# Antibody design against a TusA family sulfurtransferase

The binder covers a patch made of a β-strand, the loop that follows it and one face of a helix. The target is a TusA family sulfurtransferase from Thermoproteota, and the binder is an antibody Fv.

Target sequence: MSSDRYSPKVKLDVRGYVCPYPVLMTIKALEGLKPGEVLEVIFDNPPTCENLPPAVKREGHEVISLEDIEPGVWKAMVRKRRL

Starting design: VH: QVQLVQSGAEVKKPGSSVKVSCKASGGTFSKYAVGWVRQAPGQGLEWVGSVLPFIDMANYARKFQGRVTITADKSSNIAYMELTSLRFEDTAVYYCARGDRPIGSYIGARDLFGMEVWGQGTTVTVSS VL: QSALTQPPSASGSPGQSVTISCTGTYNDVGRYGYVSWYQQHAGKVPKLMIFEDSKRPSGVPDRFSGSKSGNTASLTVSGLQAEDEADYYCSSLIRGTMILVFGGGTKLTVL

Computed backbone of the complex, before any changes:
């Protein structure tokens, strides 16, 4: 909490969705961002913890962080690829 | 405020197709689910299908699979529902609907939980 | 066939409370459903009264309340008024899908 230095341009809440939707929605939201902008993603689907980072990286984006924020709820911070 | 304005009433013969349009004014479809719901005379509400324009995905009720196509044109801010191989029992009022929660910095699943904004309805009559 | 069961009718006198039930399964109301309620007066478009089981949209009076216990969602209308006479539909968005289901509807009569 106290060391969060990233200000997301867009916040995406995909709680309630299960695979493949959280990953699909994340990738689509990143398409609308400018290089270097940050997306915050909130989800409650446990398999997305394992599926989201590889999918995001495969598109060339950076996973800044992936953290529990409540029991069963996670927050990913993703930076849109610069090139 | 966003308003949904639907195309006018249609009279169609069995076996033909109908395409109903739904235009958002004062708002957009691009970050929202758009649902289509019908109501036959004297009957209840029945979900036909929905589209999520931001991921280009649509889902349909099983009974309409193969006969319905739901799309959204992001550039014109119009959603469409096309129903083919029309039958007498397809006679109904067809509604489009969308959530109306703030567009702010969130795009999320909770936009699908309630359809706050409804079009005026389009009466489709299938008659010989 | 409707996946959600509502009583076909309900009634109450002015000033009383009426509860309309909406019964489904663990998968469509219980764990995986997000329930909404719609009011429809004769000849009018549906109006969202409750979403996410118990939340009210702006402009819906707090005498309309929603709740969910197990596989049954409930709409309670307190302080019943003549204008509450309408058809009421529950719906559920099945979590993890884009699948929406409606109940068969309940005609509420104000005596």
């Amino acid at each position: 909490m106290s060391s969060d230095r990233y200000s997301p341009k867009v916040k995406l809440d995909v709680r309630g969705y299960v695979c493949p939707y959280p990953v699909l929605m994340t990738i689509k939201a990143l398409e609308g961002l400018k290089p270097g902008e940050v997306l915050e993603v909130i989800f409650d689907n446990p398999p997305t913890c394992e599926n989201l980072p590889p999918a995001v990286k495969r598109e060339g984006h950076e996973v800044i962080s992936l953290e529990d924020i409540e029991p069963g709820v996670w927050k990913a911070m993703v930076r849109k690829r610069r090139l | 405020q966003v308003q949904l304005v639907q195309s006018g009433a249609e009279v169609k013969k069995p076996g033909s197709s109908v395409k109903v349009s739904c235009k958002a004014s004062g708002g957009t479809f691009s970050k929202y689910a758009v649902g289509w719901v019908r109501q036959a005379p004297g009957q209840g509400l029945e979900w036909v299908g929905s589209v999520l324009p931001f991921i280009d995905m649509a889902n349909y009720a099983r009974k309409f699979q193969g006969r319905v196509t739901i799309t959204a044109d992001k550039s014109s801010n119009i959603a469409y529902m096309e129903l083919t191989s029309l039958r007498f029992e397809d006679t109904a009022v067809y509604y489009c609907a969308r959530g109306d929660r703030p567009i702010g910095s969130y795009i999320g699943a909770r936009d699908l939980f309630g359809m706050e904004v409804w079009g005026q309805g389009t009466t489709v009559t299938v008659s010989s | 066939q409707s996946a959600l069961t509502q009583p076909p009718s309900a009634s109450g006198s002015p000033g009383q409370s009426v509860t309309i039930s909406c019964t489904g399964t663990y998968n469509d109301v219980g764990r995986y459903g997000y329930v909404s309620w719609y009011q429809q007066h004769a000849g009018k478009v549906p109006k969202l009264m409750i979403f996410e089981d118990s939340k009210r949209p702006s402009g819906v009076p707090d005498r309309f309340s929603g709740s969910k216990s197990g596989n049954t969602a409930s709409l309670t209308v307190s302080g019943l008024q003549a204008e509450d006479e309408a058809d009421y539909y529950c719906s559920s968005l099945i979590r993890g899908t884009m699948i929406l289901v409606f109940g068969g509807g309940t005609k509420l009569t104000v005596l």

All structures and outcomes here are computed, so the binding effects, however plausible, remain predictions. Numbering runs sequentially along each chain. Binder residues are marked VH or VL, and unmarked residues are the target's.

At the start, CDR-H3 pairs with the strand through backbone hydrogen bonds to Lys11 and Asp13, while CDR-H2 and CDR-L3 rest on the helix at Tyr21, Met25 and Lys28. Each step mutates the incumbent, the best design so far, and is compared with it.

## CDR-H2 and the helix

Step 1 changes VH Ile55 to Arg and VH Gly108 to Asp, and scores far below the incumbent. VH Ile55 packs on Met25 and Lys28, and VH Gly108 grazes Asp13. The variant cannot be placed reliably, but each mutation would bring a charge near a like one, so repulsion is plausible.

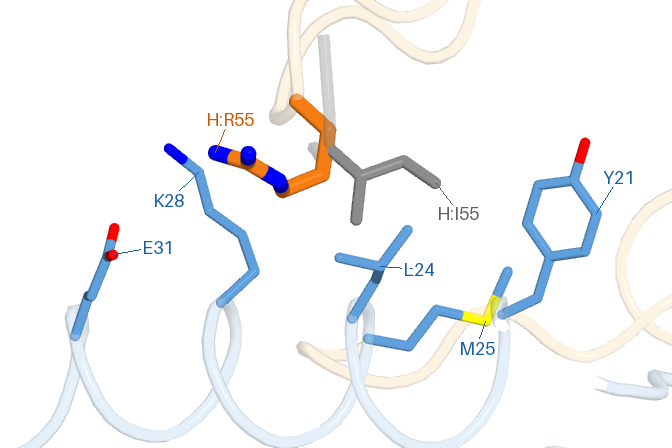
VH Ile55 to Arg, laid onto the earlier pose near Met25 and Lys28, with the old side chain gray, the new one orange and target residues blue. Here and below, any dashes link polar atoms that lie close in one sampled model; the discussion ignores those that don't recur across predictions.

Step 2, VH Phe54 to Leu with VH Ile55 to Tyr, scores below the incumbent. Again the pose is uncertain. VH Phe54 has no stable contact to lose, so the poor fit may come from a large ring replacing isoleucine against the helix.

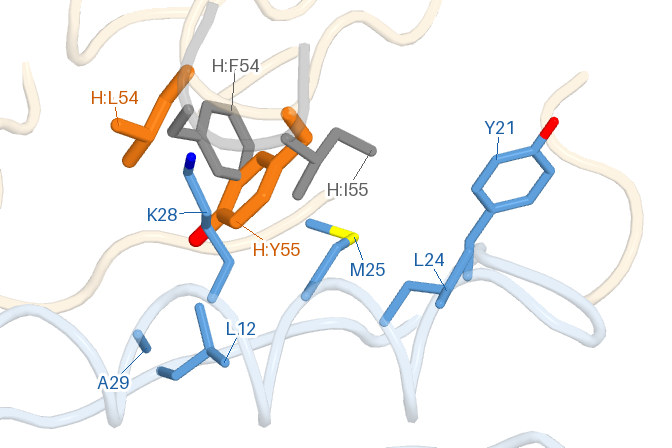
VH Phe54 to Leu and VH Ile55 to Tyr, with Leu12, Tyr21, Met25 and Lys28.

## CDR-H3 and the strand

Step 3 changes VH Ala109 to Met, which scores far above the incumbent and replaces it. Alanine packs on Tyr17 and makes a backbone hydrogen bond with Asp13. Methionine keeps the packing, though that bond is not seen in this model. New contacts form between VH Phe54 and Val10, VH Met57 and Met25, and VH Arg110 and Asp13. The longer, flexible side chain probably fills hydrophobic space and helps seat the neighboring loops.

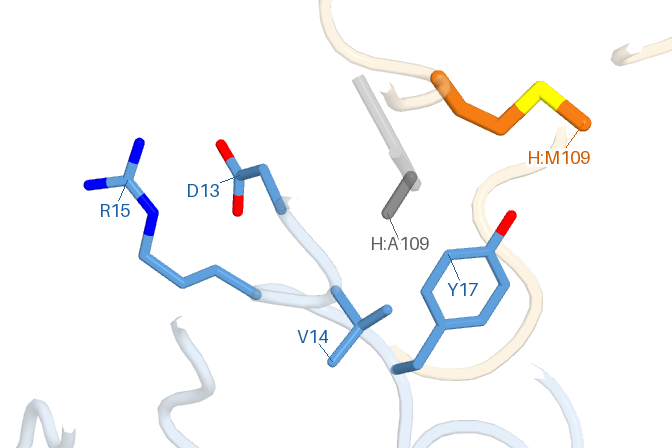
VH Ala109 to Met, with Asp13, Val14, Arg15 and Tyr17.

With VH Tyr106 to Glu, step 4 scores far below the incumbent. The tyrosine lies across Lys11, Leu12, Asp13, Glu40 and Ile42 and hydrogen bonds to Glu40. The variant has no dependable pose, perhaps because it puts a carboxylate near two acidic residues.

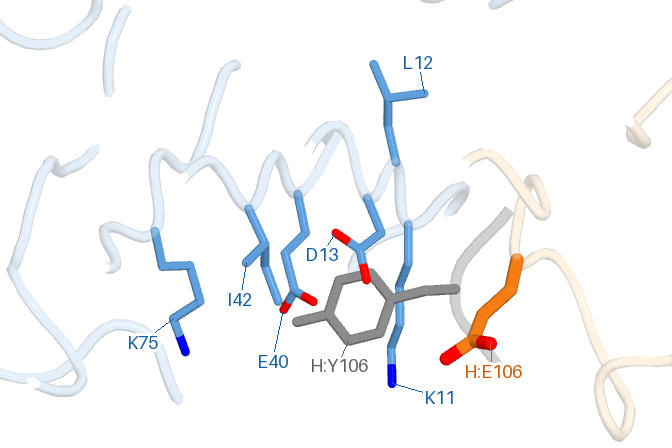
VH Tyr106 to Glu, with Lys11, Asp13, Glu40 and Ile42.

## The light-chain loops and the rim

Step 5 combines VH Ile55 to Pro, VH Ser105 to Asp, VL Tyr34 to Met and VL Gly96 to Met. It scores below the incumbent. VH Asp105 gains a salt bridge with Lys11, but VH Pro55 no longer packs on Met25 and VL Met34 loses a faint contact with Arg15. The backbone bond from VL position 96 to Gly16 disappears, as does the salt bridge from VL Arg95 to Asp44. Together these losses seem to outweigh the gains.

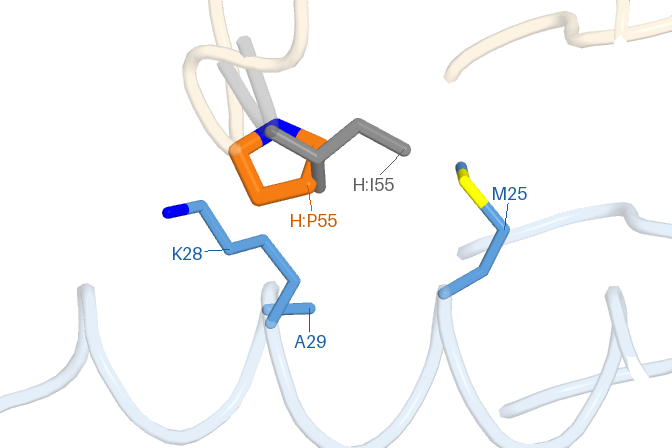
VH Ile55 to Pro, with Met25, Lys28 and Ala29.

In step 6, VL Tyr32 to Leu and VL Thr97 to Ser score about level with the incumbent, which stays. Leucine gives up the tyrosine's hydrogen bond to Asp44, and the serine brushes Tyr21 where threonine brushed Tyr17. VL Arg95 also loses Asp44, but VH Met109 gains packing on Leu12 and Val14, which may compensate.

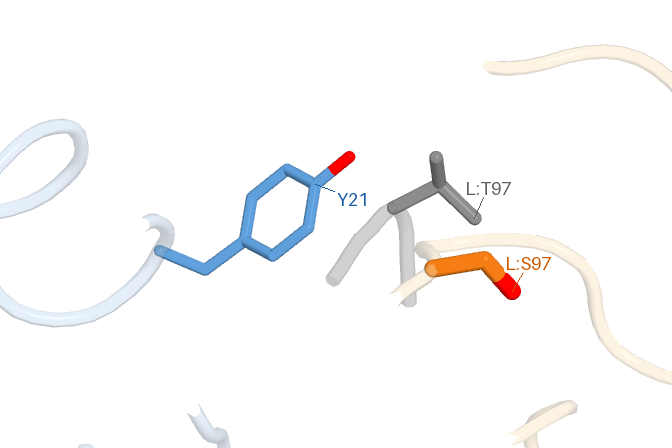
VL Thr97 to Ser near Tyr21, with the old binder laid onto the new pose.

## CDR-H3 and its flanking contacts

Step 7, VH Ile107 to Thr, scores far below the incumbent and leaves the pose unresolved. The isoleucine's backbone pairs with Lys11 and Asp13. Threonine is also β-branched but is smaller and polar, which suggests that the pairing needs support from a substantial hydrophobic side chain.

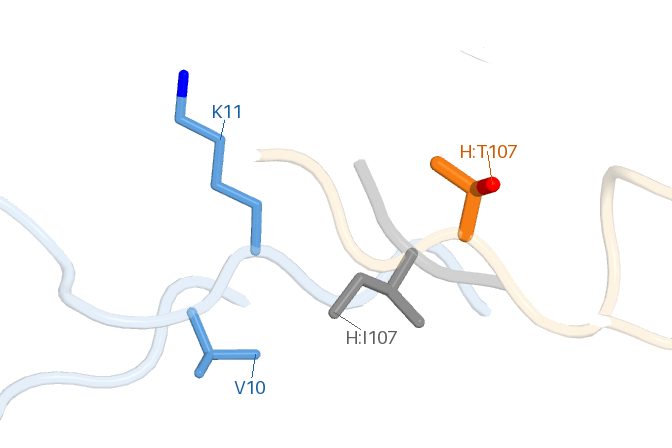
VH Ile107 to Thr, with Val10 and Lys11.

Step 8 changes VH Gly108 to Ile and VH Asp111 to Ser, scoring above the incumbent and taking its place. Isoleucine packs on Asp13, which glycine only grazes, and its branching may stiffen the loop in an extended shape. VH position 111 has no lasting contact in either form. VH Phe54 shifts from Val10 to Leu12, and VH Met57 from Met25 to Leu24 and Lys28. The new packing is a likely contributor, although the two mutations are not tested apart.

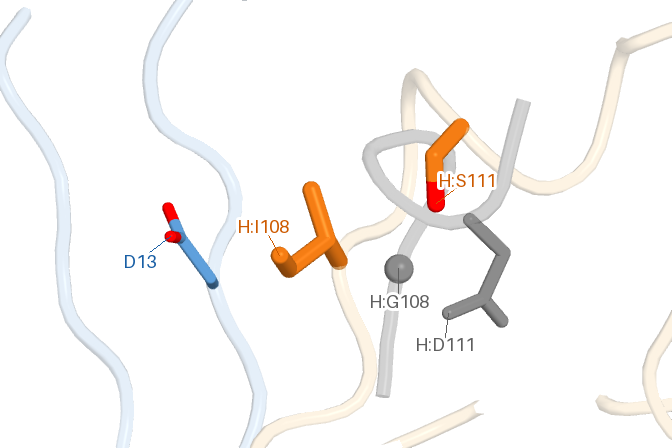
VH Gly108 to Ile and VH Asp111 to Ser, with Asp13.

Step 9 pairs VH Tyr106 to Ile with VH Met109 to Pro and scores far below the incumbent. The isoleucine loses Glu40 and Ile42 and scarcely reaches Lys11. Proline packs on Leu12, Val14, Tyr17 and Met25, but it has no amide hydrogen and loses the backbone bond that methionine makes with Asp13 in the incumbent. A new bond to Tyr17 apparently does not make up for these losses.

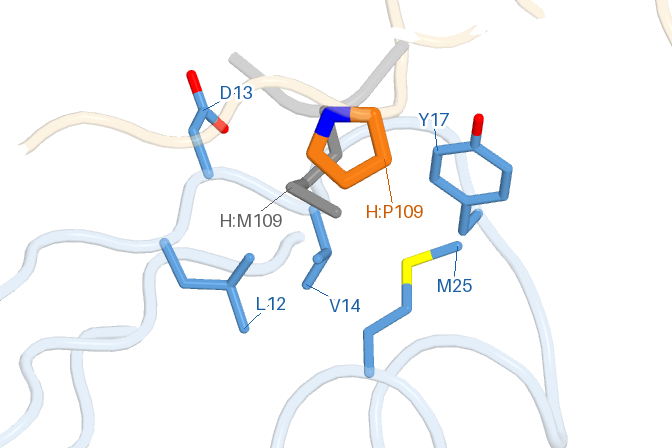
VH Met109 to Pro, with Leu12, Asp13, Val14, Tyr17 and Met25.

VH Asn59 to Trp and VH Ser105 to Asn, in step 10, also score far below the incumbent. Both turn slight contacts into closer ones: tryptophan packs on Tyr21, and asparagine's backbone bonds with Lys11. Meanwhile VH Tyr106 loses Glu40 and VH Phe54 loses Leu12. The contacts do not clearly explain so large a drop.

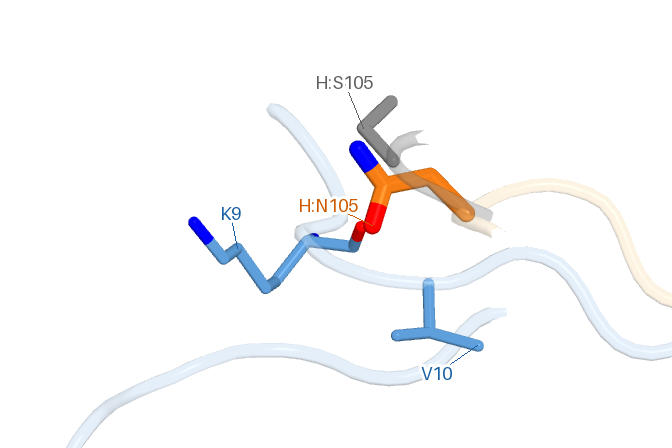
VH Ser105 to Asn near Lys9 and Val10, with the old binder laid onto the new pose.

Step 11 makes VH Ile107 to Val and VL Tyr34 to Phe, and the pair scores far below the incumbent. Valine keeps the backbone pairing and the packing on Leu12, and VL position 34 has no persistent contact either way. The contacts leave this unexplained, though the result fits step 7 in disfavoring a smaller residue at VH position 107.

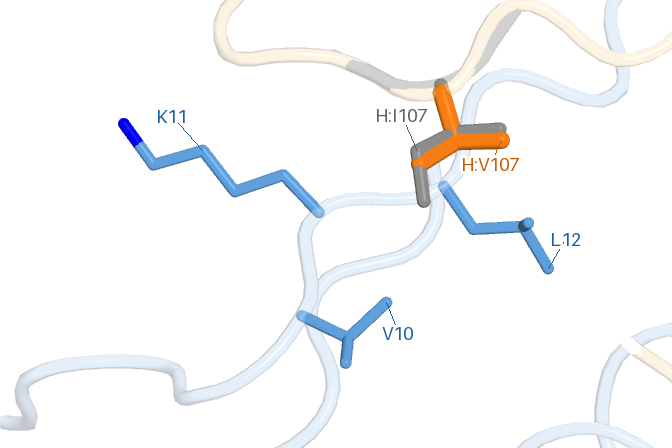
VH Ile107 to Val, with Val10, Lys11 and Leu12.

## From the helix to the Gly16 loop

Step 12 brings together VH Phe54 to Trp, VH Pro102 to Asp, VH Tyr106 to Val and VL Arg31 to Tyr. It scores above the incumbent and is carried forward. The tryptophan leaves Leu12 to lie on Met25, Lys28 and Ala29. VL Tyr31 packs on Gly16 and hydrogen bonds to its backbone and to Asp44, where arginine had no stable contact. VH Val106 keeps only Lys11, and VH position 102 stays clear of the target.

Elsewhere, VH Ser105 adds backbone pairing with Lys11, VH Ile107 reaches Val10 and VH Met109 reaches Tyr21. No single mutation can be credited, but the Glu40 contact is dispensable in this combination.

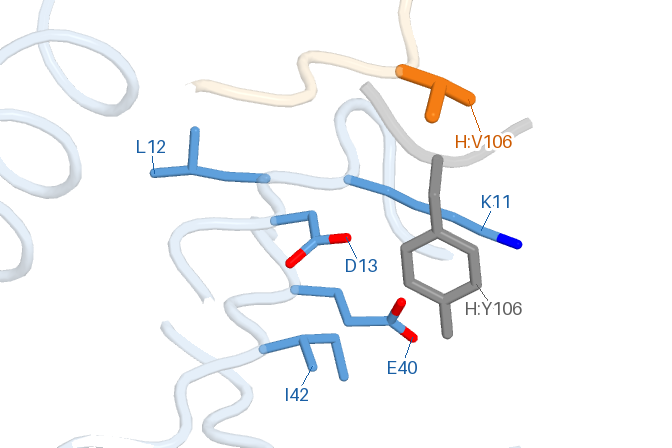
VH Tyr106 to Val, with Lys11, Asp13, Glu40 and Ile42.

Step 13, VL Tyr31 to Met with VL Tyr32 to Phe, scores far below the incumbent. Both positions come away from the target, the first from Gly16 and Asp44 and the second from Arg15. Neither replacement has a hydroxyl, so lost hydrogen bonds are a likely cause. Heavy-chain contacts with Lys11, Tyr21 and Met25 loosen too.

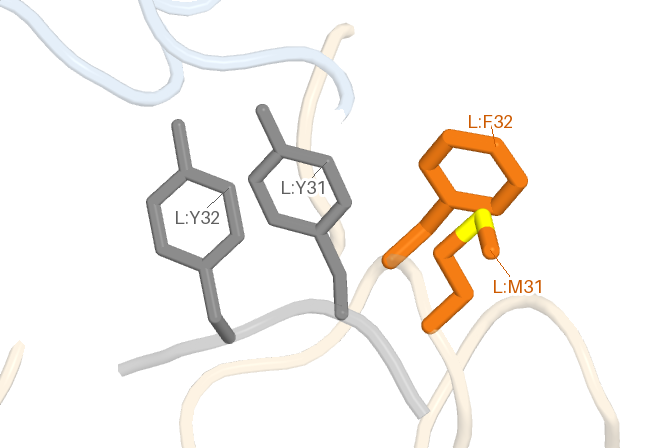
VL Tyr31 to Met and VL Tyr32 to Phe, with the old binder laid onto the new pose and no target residue near enough to draw.

In step 14, VH Ile55 to Val, VH Ile107 to Val, VH Ile108 to Asn and VL Arg95 to Glu score far below the incumbent. No convincing pose emerges. The heavy-chain mutations remove hydrophobic bulk from the helix and strand contacts, while the glutamate replaces Asp44's salt-bridge partner with a like charge. Any of these could contribute.

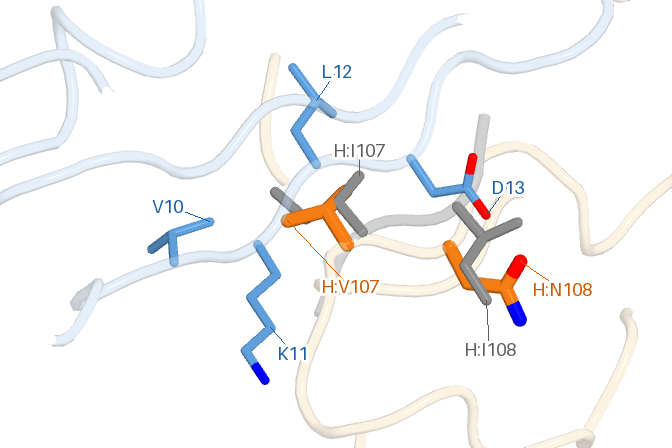
VH Ile107 to Val and VH Ile108 to Asn, with Val10, Lys11, Leu12 and Asp13.

Step 15 changes VH Ser105 to Trp and VH Ile107 to Met, scoring far below the incumbent. Both original residues pair with the target strand, and the variant's placement is uncertain. Tryptophan may crowd the strand, and unbranched methionine may fit Val10 and Leu12 less well than isoleucine.

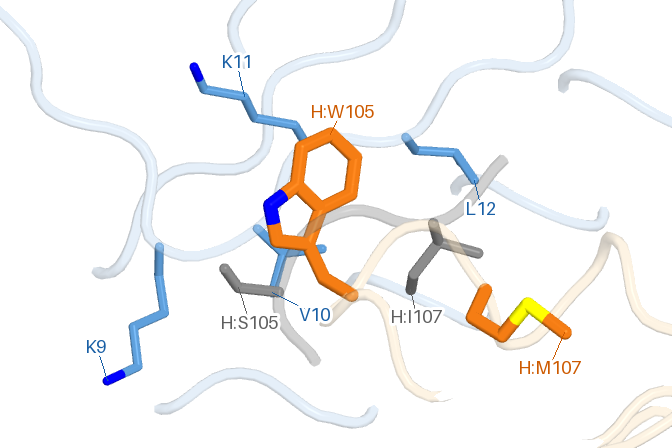
VH Ser105 to Trp and VH Ile107 to Met, laid onto the earlier pose beside Lys9, Val10, Lys11 and Leu12.

Step 16, VL Gly96 to Asp, scores far below the incumbent. The backbone bond with Gly16 gives way to glancing contacts, and VL Tyr31 loses Gly16 and Asp44. Methionine here also loses that bond in step 5, suggesting that this close approach leaves little room for a side chain.

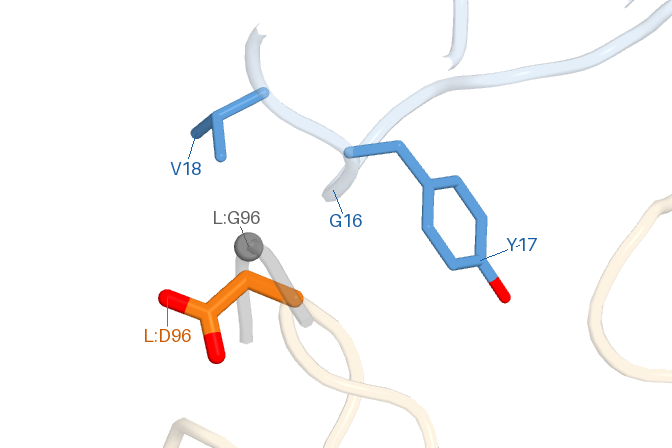
VL Gly96 to Asp, with Gly16, Tyr17 and Val18.

## What the target wants

The best design comes from step 12. It scores far above the start and has a confidently predicted interface. It carries VH Trp54, Asp102, Val106, Ile108, Met109 and Ser111, along with VL Tyr31.

Final design: VH: QVQLVQSGAEVKKPGSSVKVSCKASGGTFSKYAVGWVRQAPGQGLEWVGSVLPWIDMANYARKFQGRVTITADKSSNIAYMELTSLRFEDTAVYYCARGDRDIGSVIIMRSLFGMEVWGQGTTVTVSS VL: QSALTQPPSASGSPGQSVTISCTGTYNDVGYYGYVSWYQQHAGKVPKLMIFEDSKRPSGVPDRFSGSKSGNTASLTVSGLQAEDEADYYCSSLIRGTMILVFGGGTKLTVL

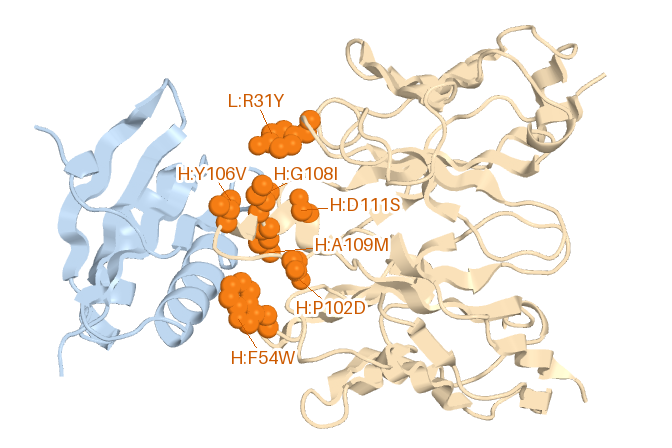
The final complex, with the target pale blue, the binder pale orange and side chains that differ from the start as orange spheres.

Along the strand, the predictions favor backbone pairing from VH Ser105, Ile107 and Met109, backed by hydrophobic side chains. VH Met109, which reaches Val14, Tyr17, Tyr21 and Met25, is the one gain isolated by a single mutation. VH Ile108 covers Asp13, and every variant that replaces VH Ile107 scores far below its incumbent.

On the helix, they favor nonpolar packing from VH Trp54, Ile55 and Met57. Around Arg15, Gly16 and Asp44, they favor hydrogen-bonding tyrosines at VL positions 31 and 32, a positive charge at VL position 95 and glycine at VL position 96.

They disfavor an acid at VH position 106 and, with less certainty because the mutations come in groups, like charges facing Asp13, Lys28 or Asp44 and a proline that interrupts the strand pairing.